The target was a HAD hydrolase-like protein from Corynebacterium, with the sequence: MSSGTFLLLDIDGTLVDSFRGIRHSLLLALDELGVEHPSEEFLSTIAGPPMEQTLGRLGLDEQTARRGLHAYLRYFGESGWSMSQPYPGALDFLRRAAATPGLTVATCSSKGEGFARQTLEHFDMMEHLAFLGAAEEHGTRRTKIAVLDYVMDRLEIDPQRDTVVLVGDRIHDFEAANARSIDSIAAEWGYGRPDEYAAATHSASDFAATERILSDYFS

The starting binder was a helical miniprotein of 86 residues: SEEAKKIYEQLDEETKEYIRQVYEYVKSEYGLEMDMSDLVDDFIDLYLEENGGEYDLDDLRDEIRVNGGVFLIVKAFKEKKEREEQ

Structure prediction before any mutation:
């Protein structure tokens, strides 16, 4: 069997800036619950992790957290998802990657599949992807490592045979890649802190720098 | 509760396997100490309280799939907080 070349991309914090919509939807949910808004420092950390983790960090009891998750998802579906914007250069980067001979491009995101598809279609990104790798809304595929395993299974990726690079912005991206012996590039323009980048194989300040790194893998 | 245990026994095997998978995931990622059977009892008891003591197995399965994860994750954070306060 011949080897393949794969580029796996996070969505939030890499292709699409979703922070405004996530923040908006959480604050509306907390208002509905009568829960005091957390600090701006807390809020600066909410993009990337599953909302369940954020609700746990808020210290809510189980009943309130359940109501909070339902409210958050409702507000995100009604308005929050549409408050997203592509990062400058993301669509052009994706177009160039899709036009690269021999390169298979897919997502690897903990974003729910429905919202992921809706967002990527809205920004004309879906047509440049061979596969949508995202989290189940109701199931066990909800962590980055679970999504990565799903993508590798469906695309028949073998990290020992194939060239695979994952681009993401948070430590969960890099830890998942490392756990599967996949090289990673930290997207410095996303939500991650600089101390998270040490877990990645490389880091890049923009899409041009990302492409320069990727050229070493695709040649 | 004994009522929660009886209700759990009525769930299909796919749902019971889902519960086990979510429990193992949350335990691994968040450090959950509480036993699975106790957590399931607590979930079903809470569901019953919210529904006036009534239940529908199809509705309960949906609630488990939608809310089981957040329930367990919140429990894990509460356990961690209680340990840190000692």
């Amino acid at each position: 069997m011949s080897s393949g070349t794969f580029l796996l991309l996070d969505i939030d914090g890499t292709l699409v800036d979703s922070f405004r919509g996530i923040r908006h939807s959480l604050l509306l949910a907390l208002d509905e619950l009568g829960v005091e808004h957390p600090s701006e420092e807390f809020l600066s950390t909410i993009a990337g992790p599953p909302m369940e983790q954020t609700l746990g960090r808020l210290g809510l009891d189980e009943q309130t957290a359940r109501r909070g998750l339902h409210a958050y998802l409702r507000y995100f579906g009604e308005s929050g998802w549409s408050m997203s914007q592509p990062y400058p250069g993301a669509l052009d980067f994706l177009r160039r990657a899709a036009a690269t001979p021999g390169l298979t491009v897919a997502t690897c995101s903990s974003k729910g599949e429905g919202f992921a598809r809706q967002t990527l279609e809205h920004f004309d990104m879906m047509e440049h992807l061979a596969f949508l790798g995202a989290a189940e809304e109701h199931g066990t595929r909800r962590t980055k490592i679970a999504v990565l395993d799903y993508v590798m299974d469906r695309l028949e990726i073998d990290p020992q045979r194939d060239t695979v690079v994952l681009v993401g912005d948070r430590i969960h991206d890099f830890e998942a890649a490392n756990a599967r012996s996949i090289d990673s590039i930290a997207a410095e323009w996303g939500y991650g802190r600089p101390d998270e980048y040490a877990a990645a194989t490389h880091s890049a300040s923009d899409f041009a720098a990302t492409e320069r790194i990727l050229s070493d893998y695709f040649s | 509760s004994e009522e929660a245990k009886k209700i759990y026994e009525q769930l299909d095997e796919e749902t019971k396997e889902y519960i086990r998978q979510v429990y193992e995931y949350v335990k691994s990622e968040y450090g959950l100490e509480m036993d699975m059977s106790d957590l399931v009892d607590d979930f079903i008891d809470l569901y019953l309280e919210e529904n006036g003591g009534e239940y529908d197995l199809d509705d309960l399965r949906d609630e488990i799939r939608v809310n089981g994860g957040v329930f367990l994750i919140v429990k894990a954070f509460k356990e961690k907080k209680e340990r840190e306060e000692q």

The site comprised a largely helical stretch of the target, from P50 to H70, and a loop running from H138 to T143. Binder helix 4 lay along the helical stretch, with helix 3 beside it, while helix 2 reached the loop. All structures and effects on binding were computed with a model, and none was measured. Each design was made from, and compared with, the best so far, called the parent sequence.

The first design, V74Y, came out far behind in the prediction. The valine, on helix 4, had rested against target D61 and E62, and with tyrosine there the model could not place the binder reliably. The large ring probably did not fit the space.

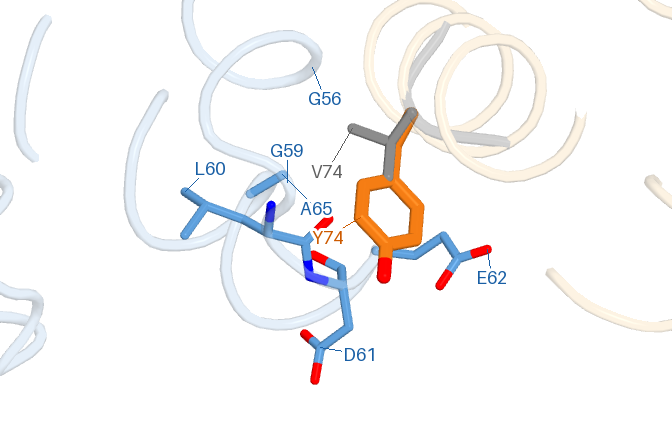
V74Y laid onto the parent pose near target D61, E62 and A65, with the old side chain gray, the new one orange and target residues blue. Throughout, dashed lines are the polar contacts of just the one model drawn; the discussion ignores those that don't recur across predictions.

The neighboring mutation I73V was predicted to improve binding. Both isoleucine and valine lay against target E52, so the contacts did not reveal why losing one carbon helped. This design became the parent sequence.

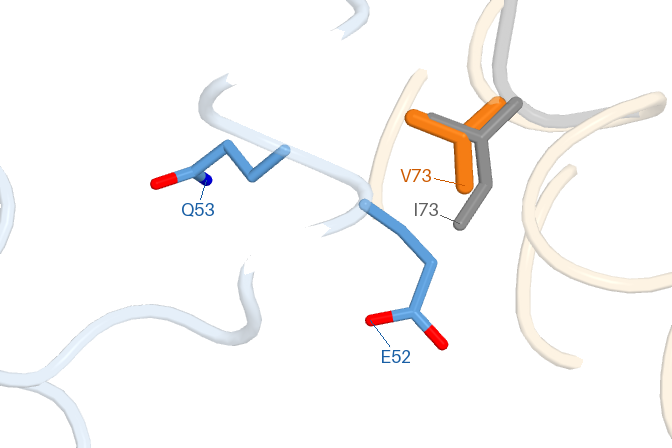
I73V beside target E52 and Q53.

With Y25F, on helix 2, predicted affinity decreased sharply. The tyrosine had leaned on target T143, and removing only its hydroxyl left the binding mode uncertain. No hydrogen bond to the target had been seen for that group, so the loss had no clear explanation.

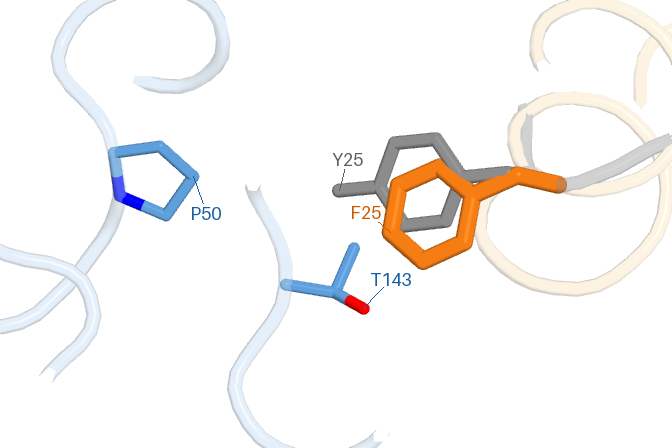
Y25F laid onto the parent pose near target P50 and T143.

R65N, on helix 4, made the binder much less likely to bind, by the model. The arginine had only grazed target H138 and G139, yet the shorter, neutral asparagine gave no dependable complex. Such light contacts did not account for so large an effect.

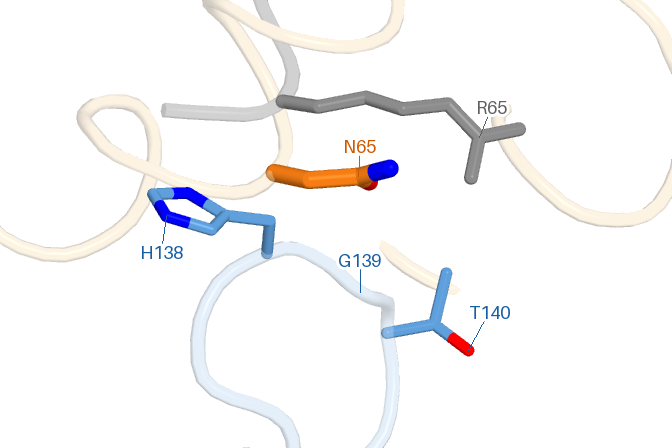
R65N near target H138, G139 and T140.

Two residues along, N67S came out far ahead in the prediction. The asparagine had touched target R66 and hydrogen-bonded to target H70, whereas serine both touched R66 and hydrogen-bonded to it. Binder E63 took up a hydrogen bond to H70, binder F43 met R66, and binder R65 settled against target H138, although binder F77 left target Q53. The smaller polar side chain may have let its neighbors fit more closely. N67S joined I73V in the parent sequence.

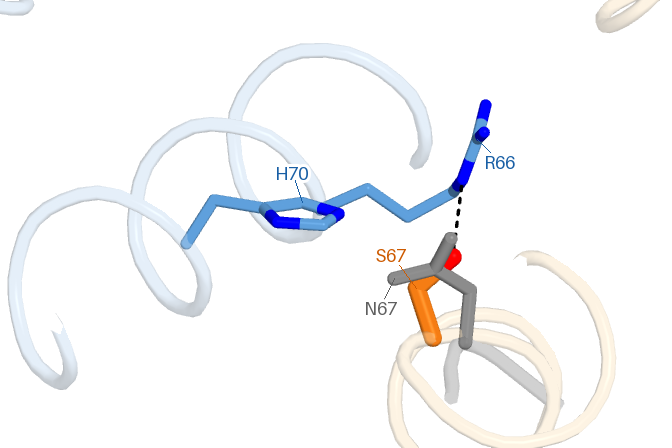
N67S with target R66 and H70.

The double mutation F71H/F77H was predicted to impair binding severely. On helix 4, histidine 71 kept the phenylalanine's contacts with target E62 and R66, while histidine 77 kept target G56 but lost R57. Binder S67 lost its hydrogen bond to R66, and binder D42 came near the like charge of E62. Smaller, more polar rings probably covered this surface less well, though neither mutation was tested alone.

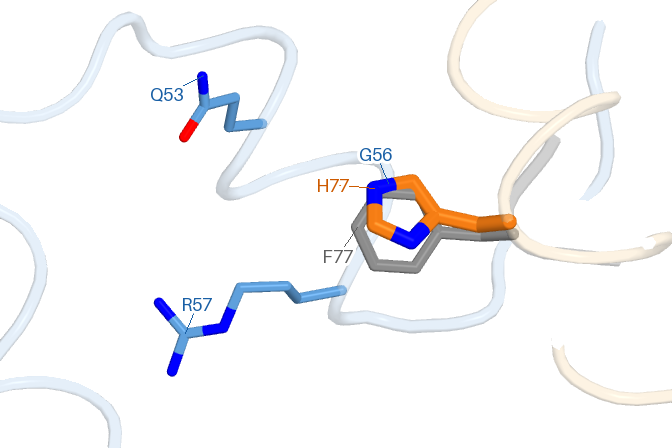
F77H with target Q53, G56 and R57.

On helix 3, L46I/E50N greatly decreased predicted affinity. Isoleucine touched target Q63 as leucine had, and asparagine kept a hydrogen bond to it, but the glutamate's salt bridge to target R66 was gone. Also lost were the contact of binder F43 and the hydrogen bond of binder S67 with R66, and the contact of binder Y18 with target G139. A looser grip on R66 was a plausible cause, but the two mutations could not be separated.

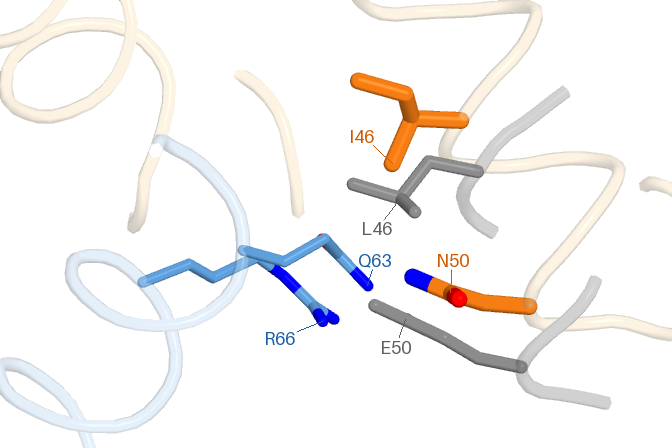
L46I/E50N beside target Q63 and R66.

R65Y left predicted affinity about the same. The arginine had by now been resting on target H138, while tyrosine only brushed E137 and H138. Binder Y18 and V66 also lost contacts with target T140 and H138, respectively. Position 65 apparently did not require a positive charge in this background, and the parent sequence was kept.

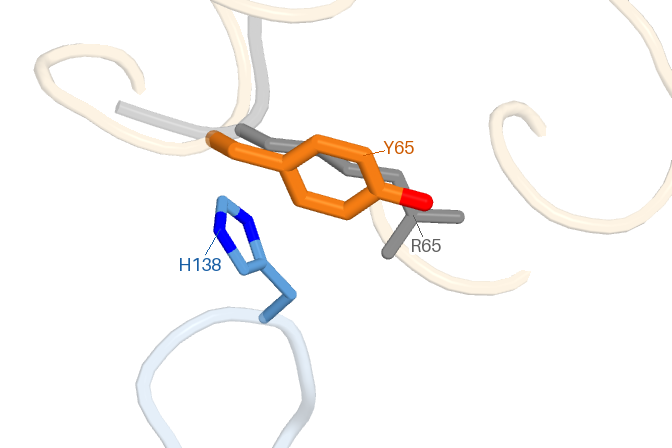
R65Y next to target H138.

V74Y, tried on the updated parent sequence, again fell far behind in the prediction. Valine's fit against target D61 and E62 gave way to an uncertain placement of the whole binder, strengthening the inference that room here was limited.

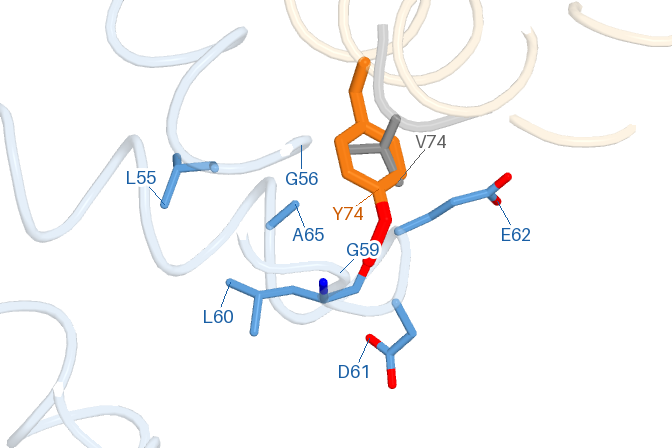
V74Y among target L55, G56, D61, E62 and A65.

The design V66K/F77K was far less likely to bind, by the model, and had no well-defined complex. On helix 4, V66 had contacted target H70 and H138, and F77 had covered target G56 and R57. Lysines put charges at two hydrophobic contacts, one beside a positive arginine, and either could have been responsible.

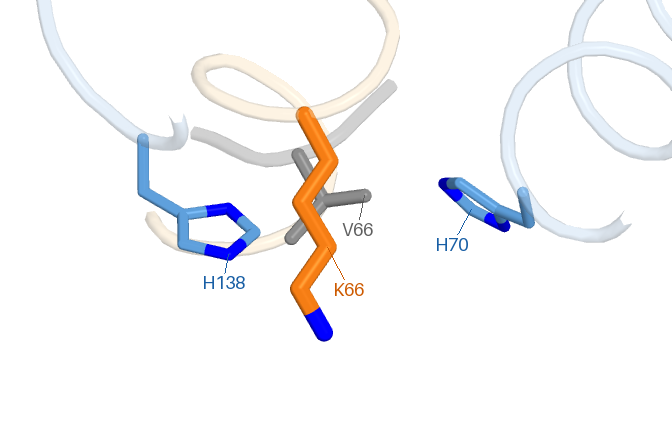
V66K near target H70 and H138.

Predicted affinity for V70R/K78H, also on helix 4, decreased steeply. V70 had nestled among target E52, L55, A65, R66 and L69, and K78 had formed a salt bridge with target E62. The model found no convincing arrangement once a long, charged side chain occupied the first position and a mostly neutral one the second. Their separate costs were unknown.

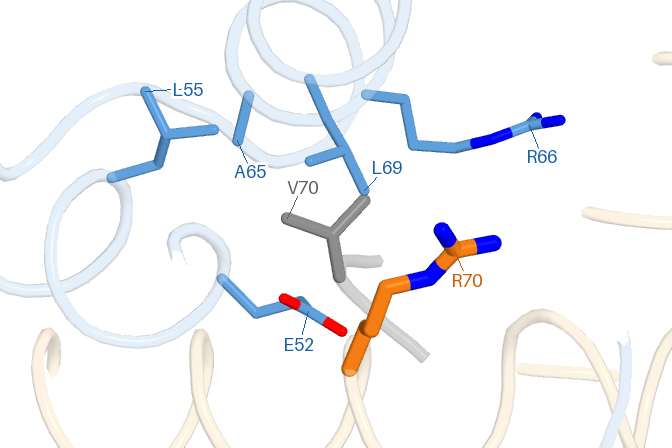
V70R among target E52, L55, A65, R66 and L69.

Y25F/G69M was predicted to improve binding. On helix 4, methionine reached target E52, where glycine had made no steady contact. Phenylalanine 25 kept target T143 and added T140, which binder Y18 released, and binder R65 gained a backbone hydrogen bond to target H138. Y25F alone had fared badly, so the added methionine surface was an attractive explanation, but the parent sequence had since acquired N67S and G69M was never isolated. Both mutations were carried forward.

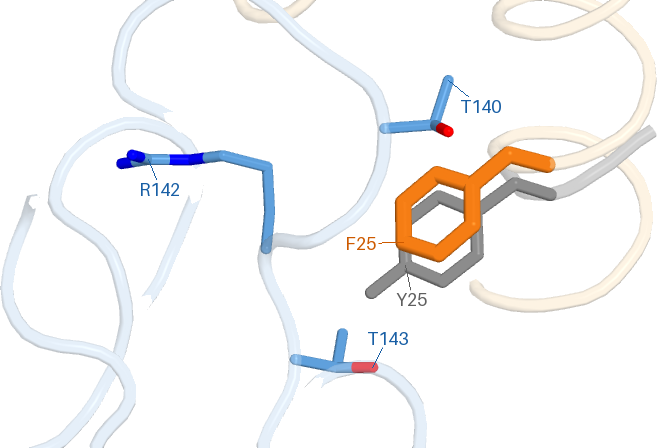
Y25F with target T140, R142 and T143.

E63L, on helix 4, came out behind in the prediction. The glutamate had formed a salt bridge with target R66 and a hydrogen bond with target H70. Leucine still touched R66 but could make neither bond, suggesting that nonpolar contact was no substitute here.

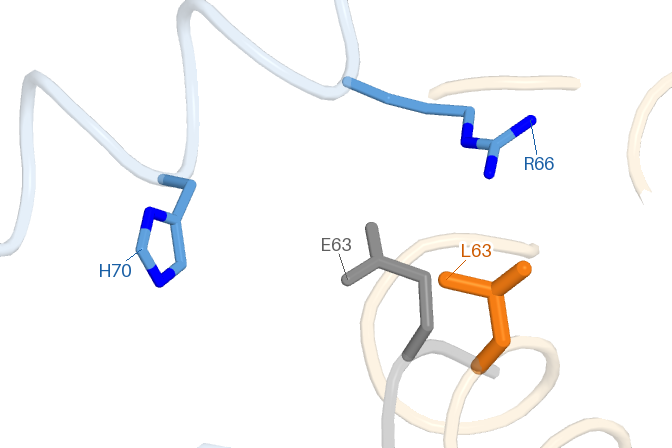
E63L beside target R66 and H70.

With E50L, predicted affinity decreased. Leucine lay against target Q63 and R66 but gave up the glutamate's hydrogen bond to the first and salt bridge to the second. Binder L46 gained contact with target E62, while binder F43 left R66 and binder R65 and S67 lost their hydrogen bonds to the target. As with the earlier asparagine, the result pointed to a preference for a carboxylate at position 50.

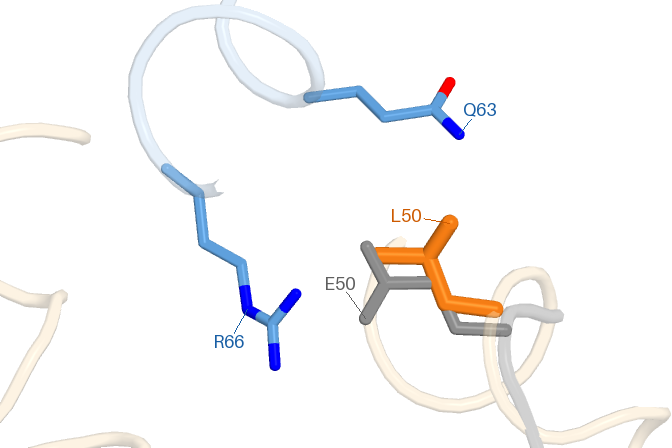
E50L beside target Q63 and R66.

F25E/V74F was predicted to impair binding greatly, and the binder could not be positioned with confidence. A charge replaced the ring that had covered target T140 and T143, and a ring replaced the valine beside target D61, E62 and A65. Crowding at position 74 would agree with both V74Y designs, although F25E may have contributed.

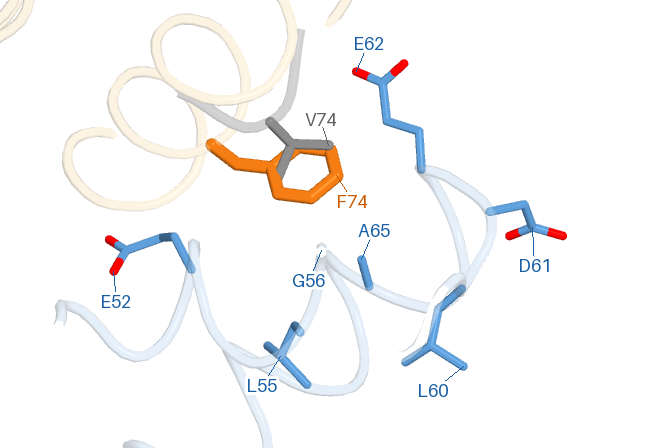
V74F among target L55, G56, D61, E62 and A65.

By the model, F43M/F77S was less likely to bind. On helix 3, methionine only skimmed target R66, where phenylalanine had rested. Serine 77 hydrogen-bonded to the backbone of target G56 but lacked the ring that had covered G56 and R57. Other contacts shifted, and binder R65 lost its backbone hydrogen bond to target H138. The new bond apparently did not repay the loss of two aromatic surfaces.

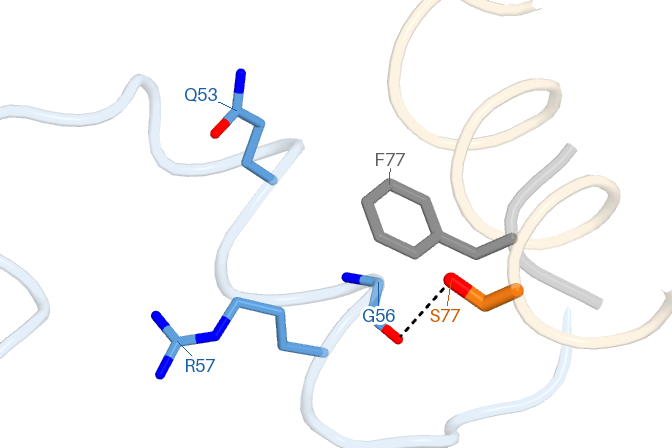
F77S with target Q53, G56 and R57.

V70K finished far behind in the prediction, with no reliable binding mode. The valine had been surrounded by target E52, L55, R66 and L69. This single mutation supported what the earlier arginine had suggested, that a partly leucine-lined hollow was a poor place for a long, positive side chain.

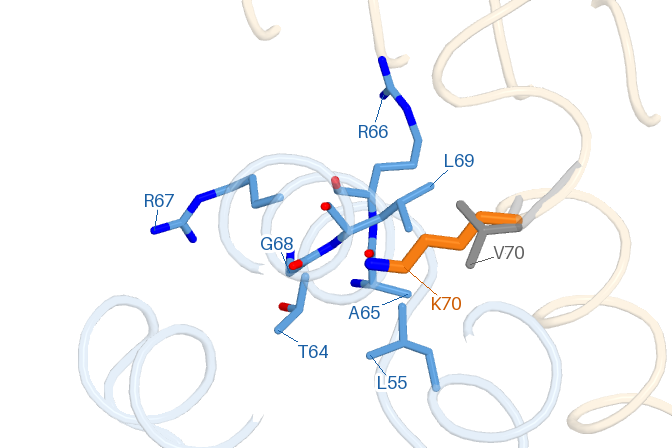
V70K laid onto the parent pose near target L55, A65, R66 and L69.

F25M came out about level in the prediction and was not adopted. Methionine gave up the ring's contact with target T140 and only just reached T143, but binder Y18 returned to T140, perhaps compensating.

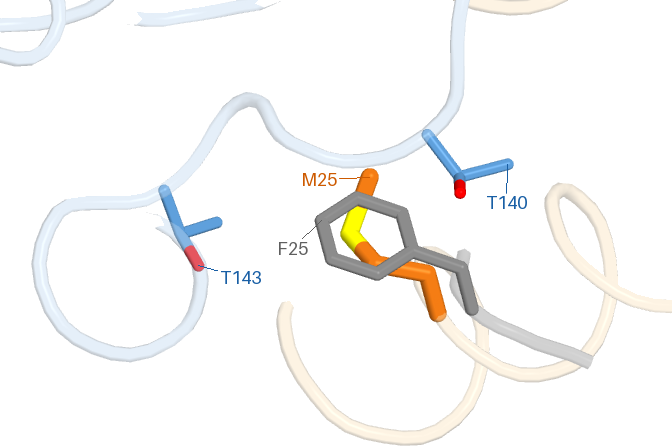
F25M near target T140 and T143.

The best design overall carried Y25F/N67S/G69M/I73V. It came out far ahead of the starting binder in the prediction, with a confidently modelled interface and the sequence: SEEAKKIYEQLDEETKEYIRQVYEFVKSEYGLEMDMSDLVDDFIDLYLEENGGEYDLDDLRDEIRVSGMVFLVVKAFKEKKEREEQ

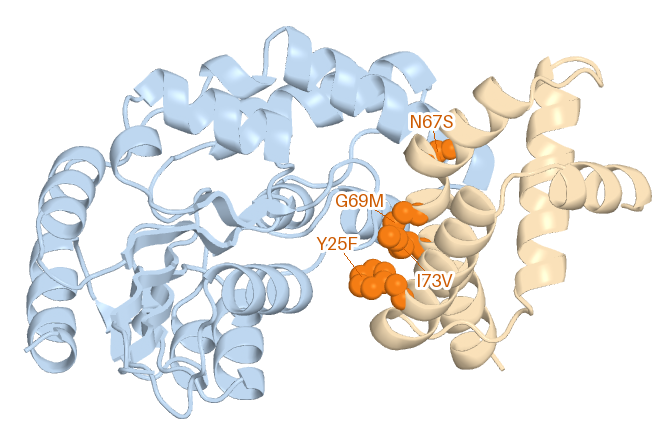
The final complex, with the target pale blue, the binder pale orange and the side chains of Y25F/N67S/G69M/I73V as orange spheres.

For this target, the predictions favored an interface carried by binder helix 4. They preferred compact valines at positions 70, 73 and 74, and disfavored long positive side chains at 70 and aromatic rings at 74. Phenylalanines at 43, 71 and 77 were best retained, although that evidence came only from paired mutations.

Around target R66, the predictions favored a polar network, with a small hydrogen-bonding serine at binder position 67 and glutamates at 50 and 63, neither of which leucine could replace without cost. Binder K75 and K78 paired with target E62, but their individual value was untested. Methionine at binder position 69 was favored together with phenylalanine at 25. Facing the target loop, binder positions 25 and 65 accepted methionine and tyrosine, respectively, but Y25F alone and R65N were strongly disfavored early on, so changes there were best judged in the sequence that would carry them.